# Mutating a minibinder against an Apea-like HEPN domain protein

The target is an Apea-like HEPN domain-containing protein from Herbaspirillum rubrisubalbicans.

Target sequence: MLWTYFEAQVCGTKAGAPLLLNIAKDVATAEYFDPAALKKAMAHFRNRYLENGQPSYHFDHLNFREEKYAKKVLAILSSDGSDPVQELQAALLIVFRYRNNLFHGIKWAYQLSGQKTNFSRAIDLLKSVIPVAVRVRGRIE

Starting minibinder: MESEAEKEARIYIEMLLAQILMIYVMNGNNLSEKDRKSIRKLSKMAKQIFKEYKARGVDLSDFDKLMESEEITFEQLLKLLQ

Backbone model:
Amino acid sequence: MLWTYFEAQVCGTKAGAPLLLNIAKDVATAEYFDPAALKKAMAHFRNRYLENGQPSYHFDHLNFREEKYAKKVLAILSSDGSDPVQELQAALLIVFRYRNNLFHGIKWAYQLSGQKTNFSRAIDLLKSVIPVAVRVRGRIE
Amino acid sequence: MESEAEKEARIYIEMLLAQILMIYVMNGNNLSEKDRKSIRKLSKMAKQIFKEYKARGVDLSDFDKLMESEEITFEQLLKLLQ
Repeated sequence: MLWTYFEAQVCGTKAGAPLLLNIAKDVATAEYFDPAALKKAMAHFRNRYLENGQPSYHFDHLNFREEKYAKKVLAILSSDGSDPVQELQAALLIVFRYRNNLFHGIKWAYQLSGQKTNFSRAIDLLKSVIPVAVRVRGRIE
Repeated sequence: MESEAEKEARIYIEMLLAQILMIYVMNGNNLSEKDRKSIRKLSKMAKQIFKEYKARGVDLSDFDKLMESEEITFEQLLKLLQ
């Protein structure tokens, strides 16, 4: 409940998950998308968020607002990784949770002190995704 | 050569800047007032981190022009990608 209030006041857009899923679909199907950073990010996320095939403690702390997105991400993390659209959808949903945690004042210091690898993988992923998303949506600068 | 503090500052600053850039990409020319507030909040956080680490003696001079801007723009962020 409190997080929903902060999301509305700070993030500027409600959730954003449908937009992320659509952008992931467009980017992952583009011929010029290099999946190397996605593969690295998903390997890291699988190691961090699954423990013996089950959600880890860290997955619970992603705090997905809607169970459907939590279930979608868990299903994709548990898969063989053969569908690049699903891989990118899960990765961006996780990275989007990092954005929301950055906005949350209590978690700011905790996130910065313990999150370097998470952020490094997210940065590399976004650097690979953003230029493709700009090109696919017709905003080439 | 690059200190742990410098690596740390760059990771945090780049994460915040990438998130701003993603807001622009997701919304295009249809930025809501809520989106603009989010961009301003992320910008303030990046500037605060920049200021704090610079005060600790970390060399972040390549960010000087970006952090001097009252508003961090889409064009500035695109240049940082390449």

Every structure and binding outcome here is a computed prediction, not a measurement.

## The binder's helices beside target L102

Q: Does the binder mutation M45→A give the target a stronger predicted partner than the starting design?

A: No, a weaker one. In helix 2, M45 rests against target L102 and F103, while alanine reaches only F103. Lost hydrophobic cover probably outweighs the new contacts made by binder V25 and F74. The start remains the working design.

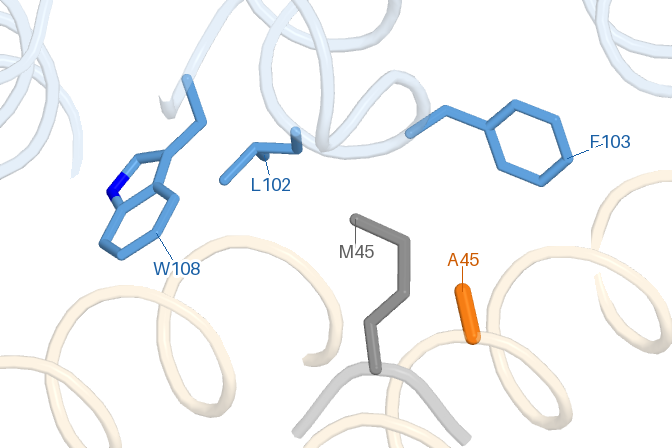
M45→A near target L102, F103 and W108, with the old side chain gray, the new one orange and target residues blue. Here and below, any dashes link polar atoms that lie close in one sampled model; the text counts only contacts that most of the models share.

Q: Is the L16→P design predicted to be a poorer binder than the working design?

A: No, a better one, and it becomes the working design. Both residues touch target L102 from helix 1, so the contacts do not explain the gain. Proline usually strains a helix, but its compactness may suit this spot.

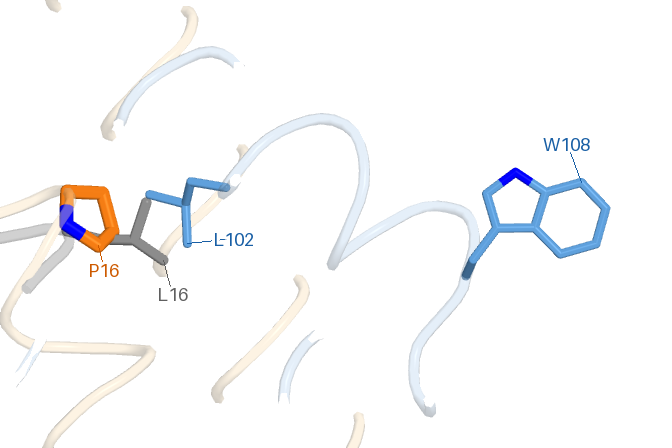
L16→P near target L102 and W108.

## Helix 1 along the target's hydrophobic surface

Q: Would E14→D leave predicted binding unaffected?

A: No, it drops, so E14 stays. Aspartate keeps the contact with target I123 but loses the salt bridge to target K127. The bridge need not be the cause: aspartate also offers less nonpolar surface and favors helices less.

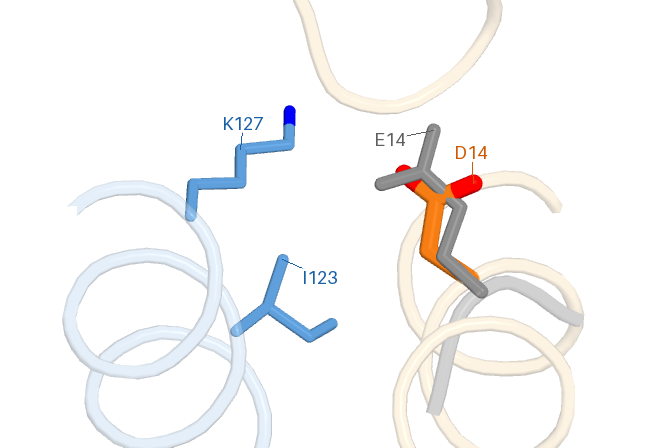
E14→D near target I123 and K127.

Q: Does Y12→L make a stronger partner in the prediction?

A: No, a weaker one, and Y12 stays. Tyrosine lies against target L112, K116 and F119 and hydrogen-bonds to the L112 backbone. Leucine retains only F119, suggesting that it cannot cover what a broad ring does.

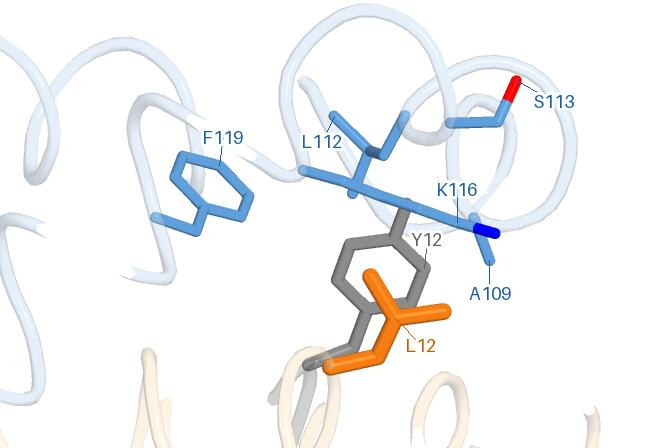
Y12→L near target L112, K116 and F119.

Q: Is M22→Q expected to bind more poorly?

A: Yes, far more poorly, and it is discarded. Methionine nestles against target L126 and I130, whereas glutamine only grazes them. Binder Q19 also loses its hydrogen bond to the target V95 backbone, and binder M26 leaves target I23. A polar amide seems ill suited to this oily patch.

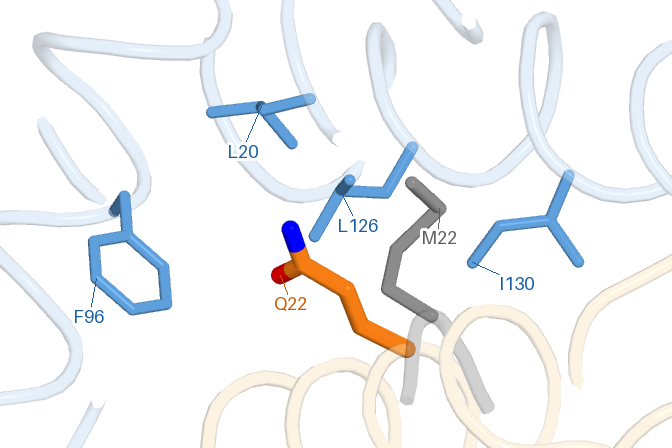
M22→Q near target L20, F96, L126 and I130.

## The flanking helices and the area around target R99

Q: Would S38→D + L78→Y leave modelled binding unchanged?

A: No, it rises, and both mutations enter the working design. In helix 2, S38 has no lasting target contact, but aspartate meets target F103. In helix 4, L78 merely brushes target I130, while the larger tyrosine lies on I130 and P131. Binder M45 and F74 also pick up target W108 and V134, respectively. Since the mutations arrive together, neither can claim the credit.

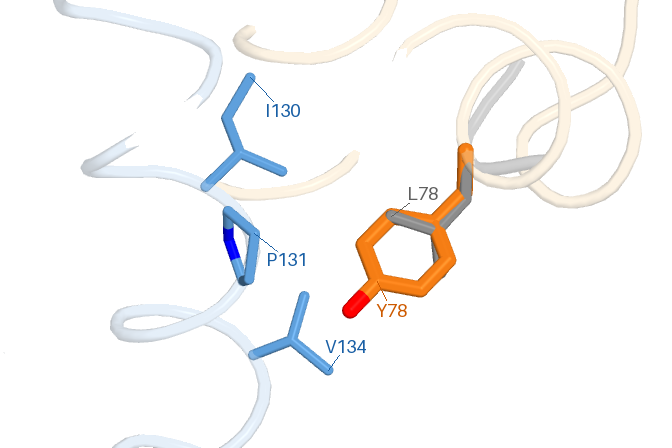
L78→Y near target I130, P131 and V134.

Q: Does K41→R give the target a stronger predicted partner?

A: No, an equivalent one, so K41 stays. Both long, positive side chains lean on target F103 from helix 2. Elsewhere, binder Y12 gains target W108 and loses its hydrogen bond to target L112, with no evident net effect.

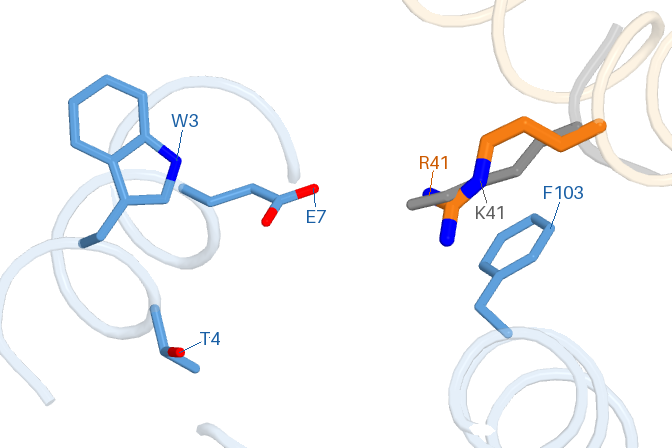
K41→R near target W3, T4, E7 and F103.

Q: Is the Q19→L design a poorer binder in the prediction?

A: No, a better one, and it becomes the working design. This helix 1 glutamine touches target R99 and hydrogen-bonds to the target V95 backbone. Leucine gives up that bond, keeps R99 and adds target F96. Binder M22 gains target F96 and V129, although binder M15 loses target Y98. Nonpolar packing appears to be worth more here than the hydrogen bond.

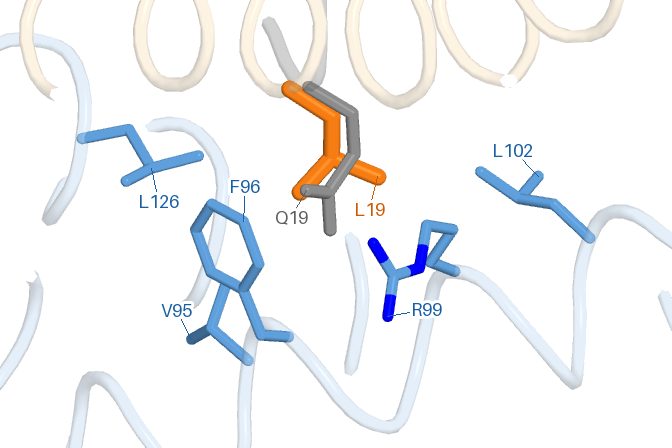
Q19→L near target V95, F96 and R99.

Q: With binder L19 in place, would K41→R leave predicted binding unaffected?

A: Yes, essentially unaffected, and K41 is retained. Arginine again matches lysine's contact with target F103, so the two look interchangeable.

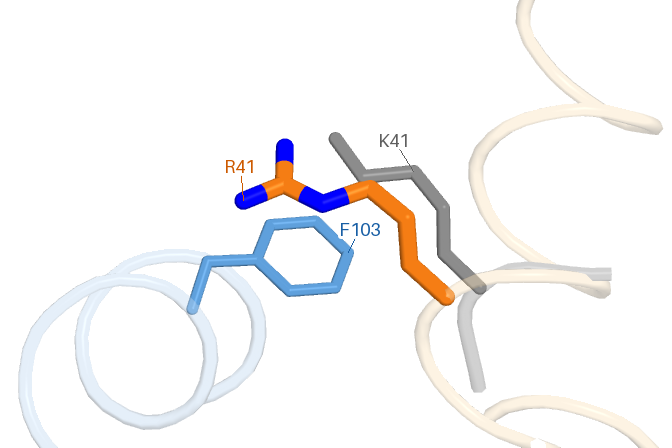
K41→R beside target F103.

## Helix 1 and the binder's outer surface

Q: Does Y12→F make a stronger predicted partner?

A: No, an equivalent one, and Y12 stays. Phenylalanine cannot hydrogen-bond to the target L112 backbone, yet it still covers target L112, K116 and F119. Taken with the leucine result, this suggests that the ring matters more than the hydroxyl.

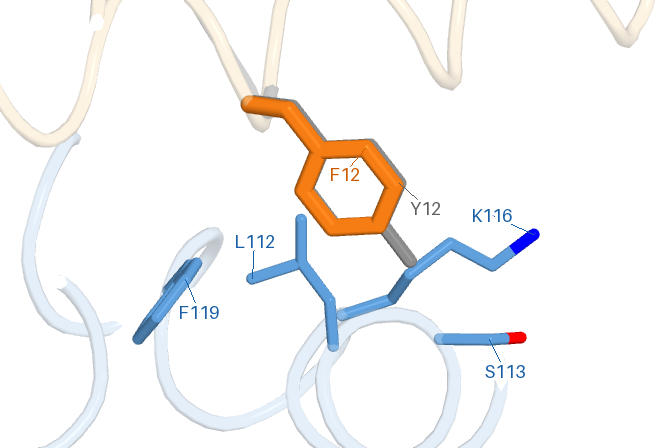
Y12→F near target L112, K116 and F119.

Q: Is F50→Y expected to bind more poorly?

A: No, about equally, and it is not kept. Neither ring at this helix 2 position holds a contact with the target, so the added hydroxyl probably has little to affect.

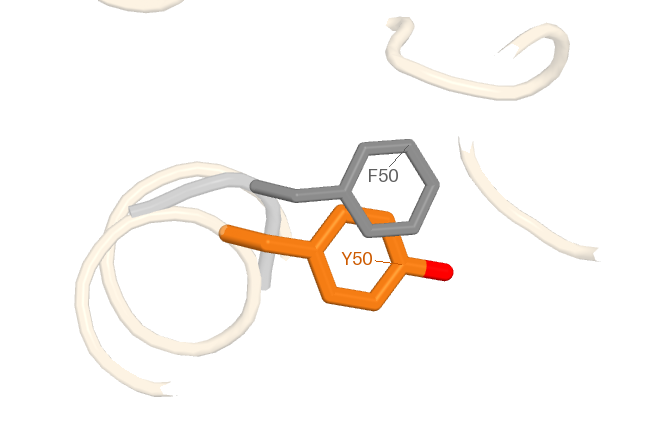
F50→Y, with no target residue close enough to draw.

Q: Would E14→L leave computed binding unchanged?

A: Yes, essentially, so E14 stays. Leucine touches target I123 and, like aspartate, lacks the salt bridge to target K127. The bridge therefore looks dispensable when the replacement packs well and suits a helix.

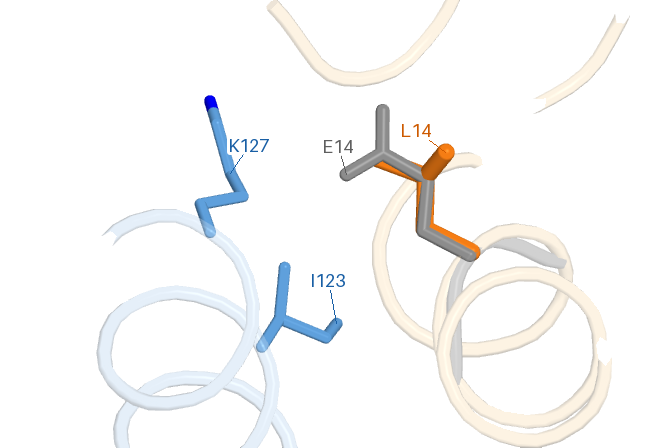
E14→L near target I123 and K127.

Q: Does P16→Y give the target a stronger predicted partner?

A: No, a far weaker one, and proline stays. Tyrosine keeps the contact with target L102 and even hydrogen-bonds to its backbone, but binder M22 loses target V129. The bulky ring may disturb how helix 1 sits, which fits proline also outdoing leucine.

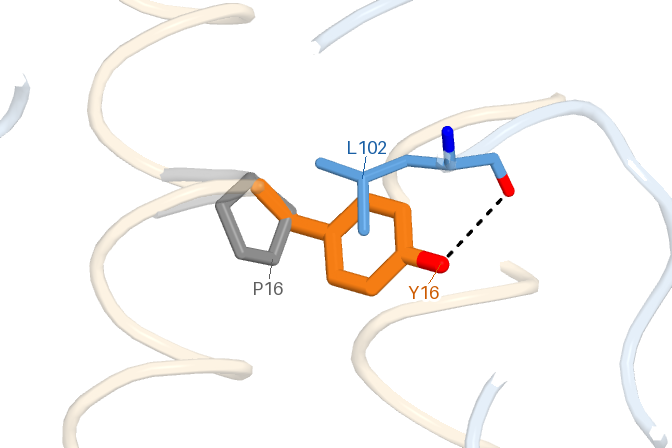
P16→Y beside target L102.

Q: Is the M15→S design predicted to bind more poorly?

A: Yes, much more poorly, and it is dropped. Methionine spans target F119, A122 and I123, while serine reaches only F119. Binder M22 also loses target V129, though binder F74 gains target E141. A small polar residue probably leaves this hydrophobic hollow unfilled.

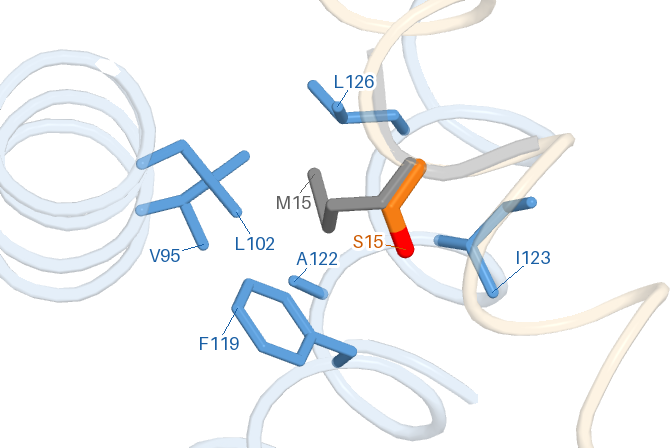
M15→S near target F119, A122 and I123.

Q: Would E8→D + E52→A leave predicted binding unaffected?

A: Yes, essentially, and neither is carried forward. Early in helix 1, aspartate preserves glutamate's packing and salt bridge with target K116. Position 52, in helix 2, makes no stable target contact with either side chain.

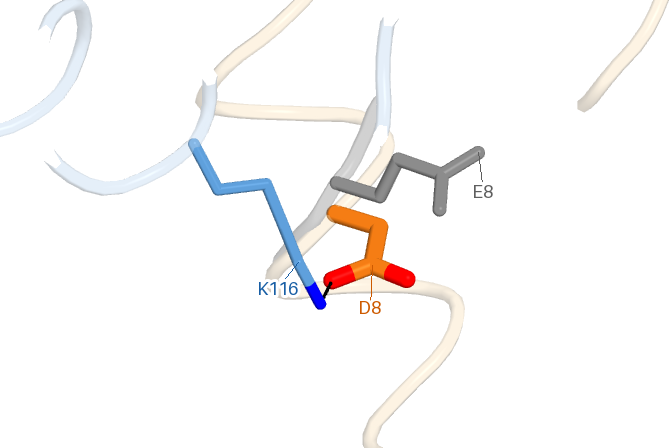
E8→D beside target K116.

## Around target F96 and the binder's loop

Q: Does L19→Y in the binder make a stronger predicted partner?

A: No, a weaker one, so leucine stays. Tyrosine keeps target F96 and R99, adds target V95 and L102, and hydrogen-bonds to the V95 and R99 backbones. Binder I11 also gains target I123. However, binder M22 loses target V129, and binder D38 loses the salt bridge it makes to R99 in the working design. The ring may win its contacts by displacing its neighbors.

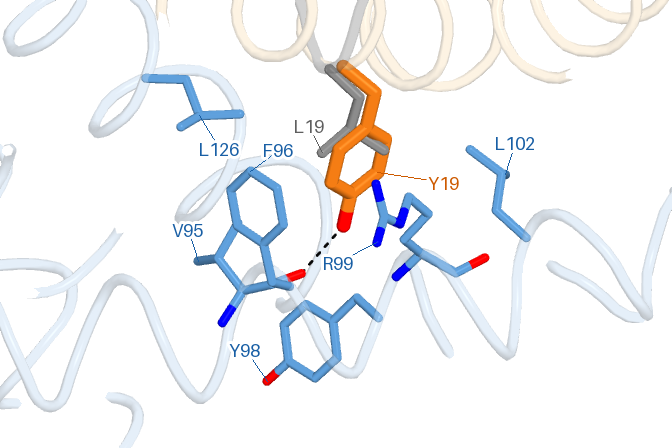
Binder L19→Y near target V95, F96, R99 and L102.

Q: Is N29→D a poorer binder in the prediction?

A: No, an equivalent one, and N29 stays. This loop position has no persistent target contact as either residue, which may be why the added charge matters little.

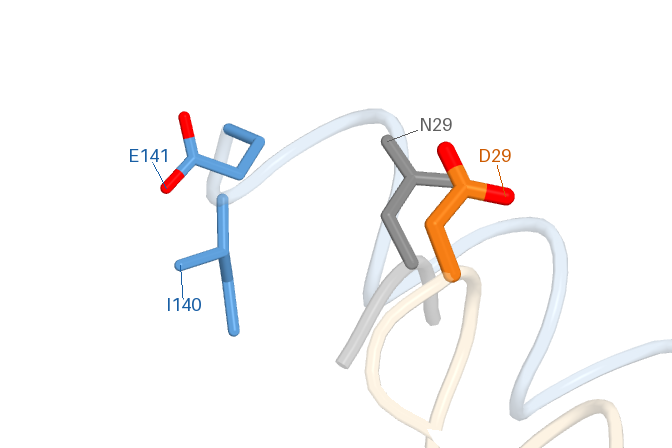
N29→D near target I140 and E141.

## The whole interface

The best design carries L16→P + Q19→L + S38→D + L78→Y. It is predicted to bind far better than the start, and its interface is modelled with confidence.

Final minibinder: MESEAEKEARIYIEMPLALILMIYVMNGNNLSEKDRKDIRKLSKMAKQIFKEYKARGVDLSDFDKLMESEEITFEQLYKLLQ

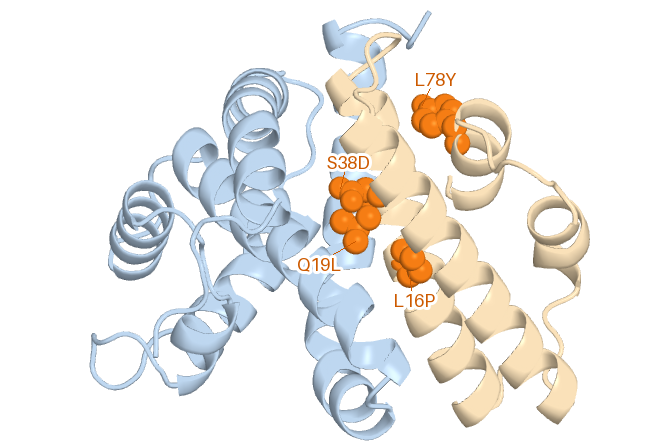
The final complex, with the target pale blue, the binder pale orange and side chains that differ from the start as orange spheres.

Q: What does this target want from a binder?

A: The predictions chiefly favor well-fitted nonpolar side chains along helix 1. They favor an aromatic ring at binder position 12 against target L112, K116 and F119, and methionine at 15 against target F119, A122 and I123. Position 16 does best with compact proline beside target L102, position 19 with leucine against target F96 and R99, and position 22 with methionine against target F96, L126, V129 and I130.

On the flanks, they favor binder M45 on target L102, along with the pairing of binder D38, bridging to target R99, and binder Y78, covering target I130 and P131. There is latitude for either acid at binder position 8, glutamate or leucine at 14, and lysine or arginine at 41.

The predictions disfavor serine at 15, glutamine at 19 or 22, leucine at 12, aspartate at 14 and alanine at 45. They also disfavor bulky tyrosine at 16 or 19, even though it adds hydrogen bonds.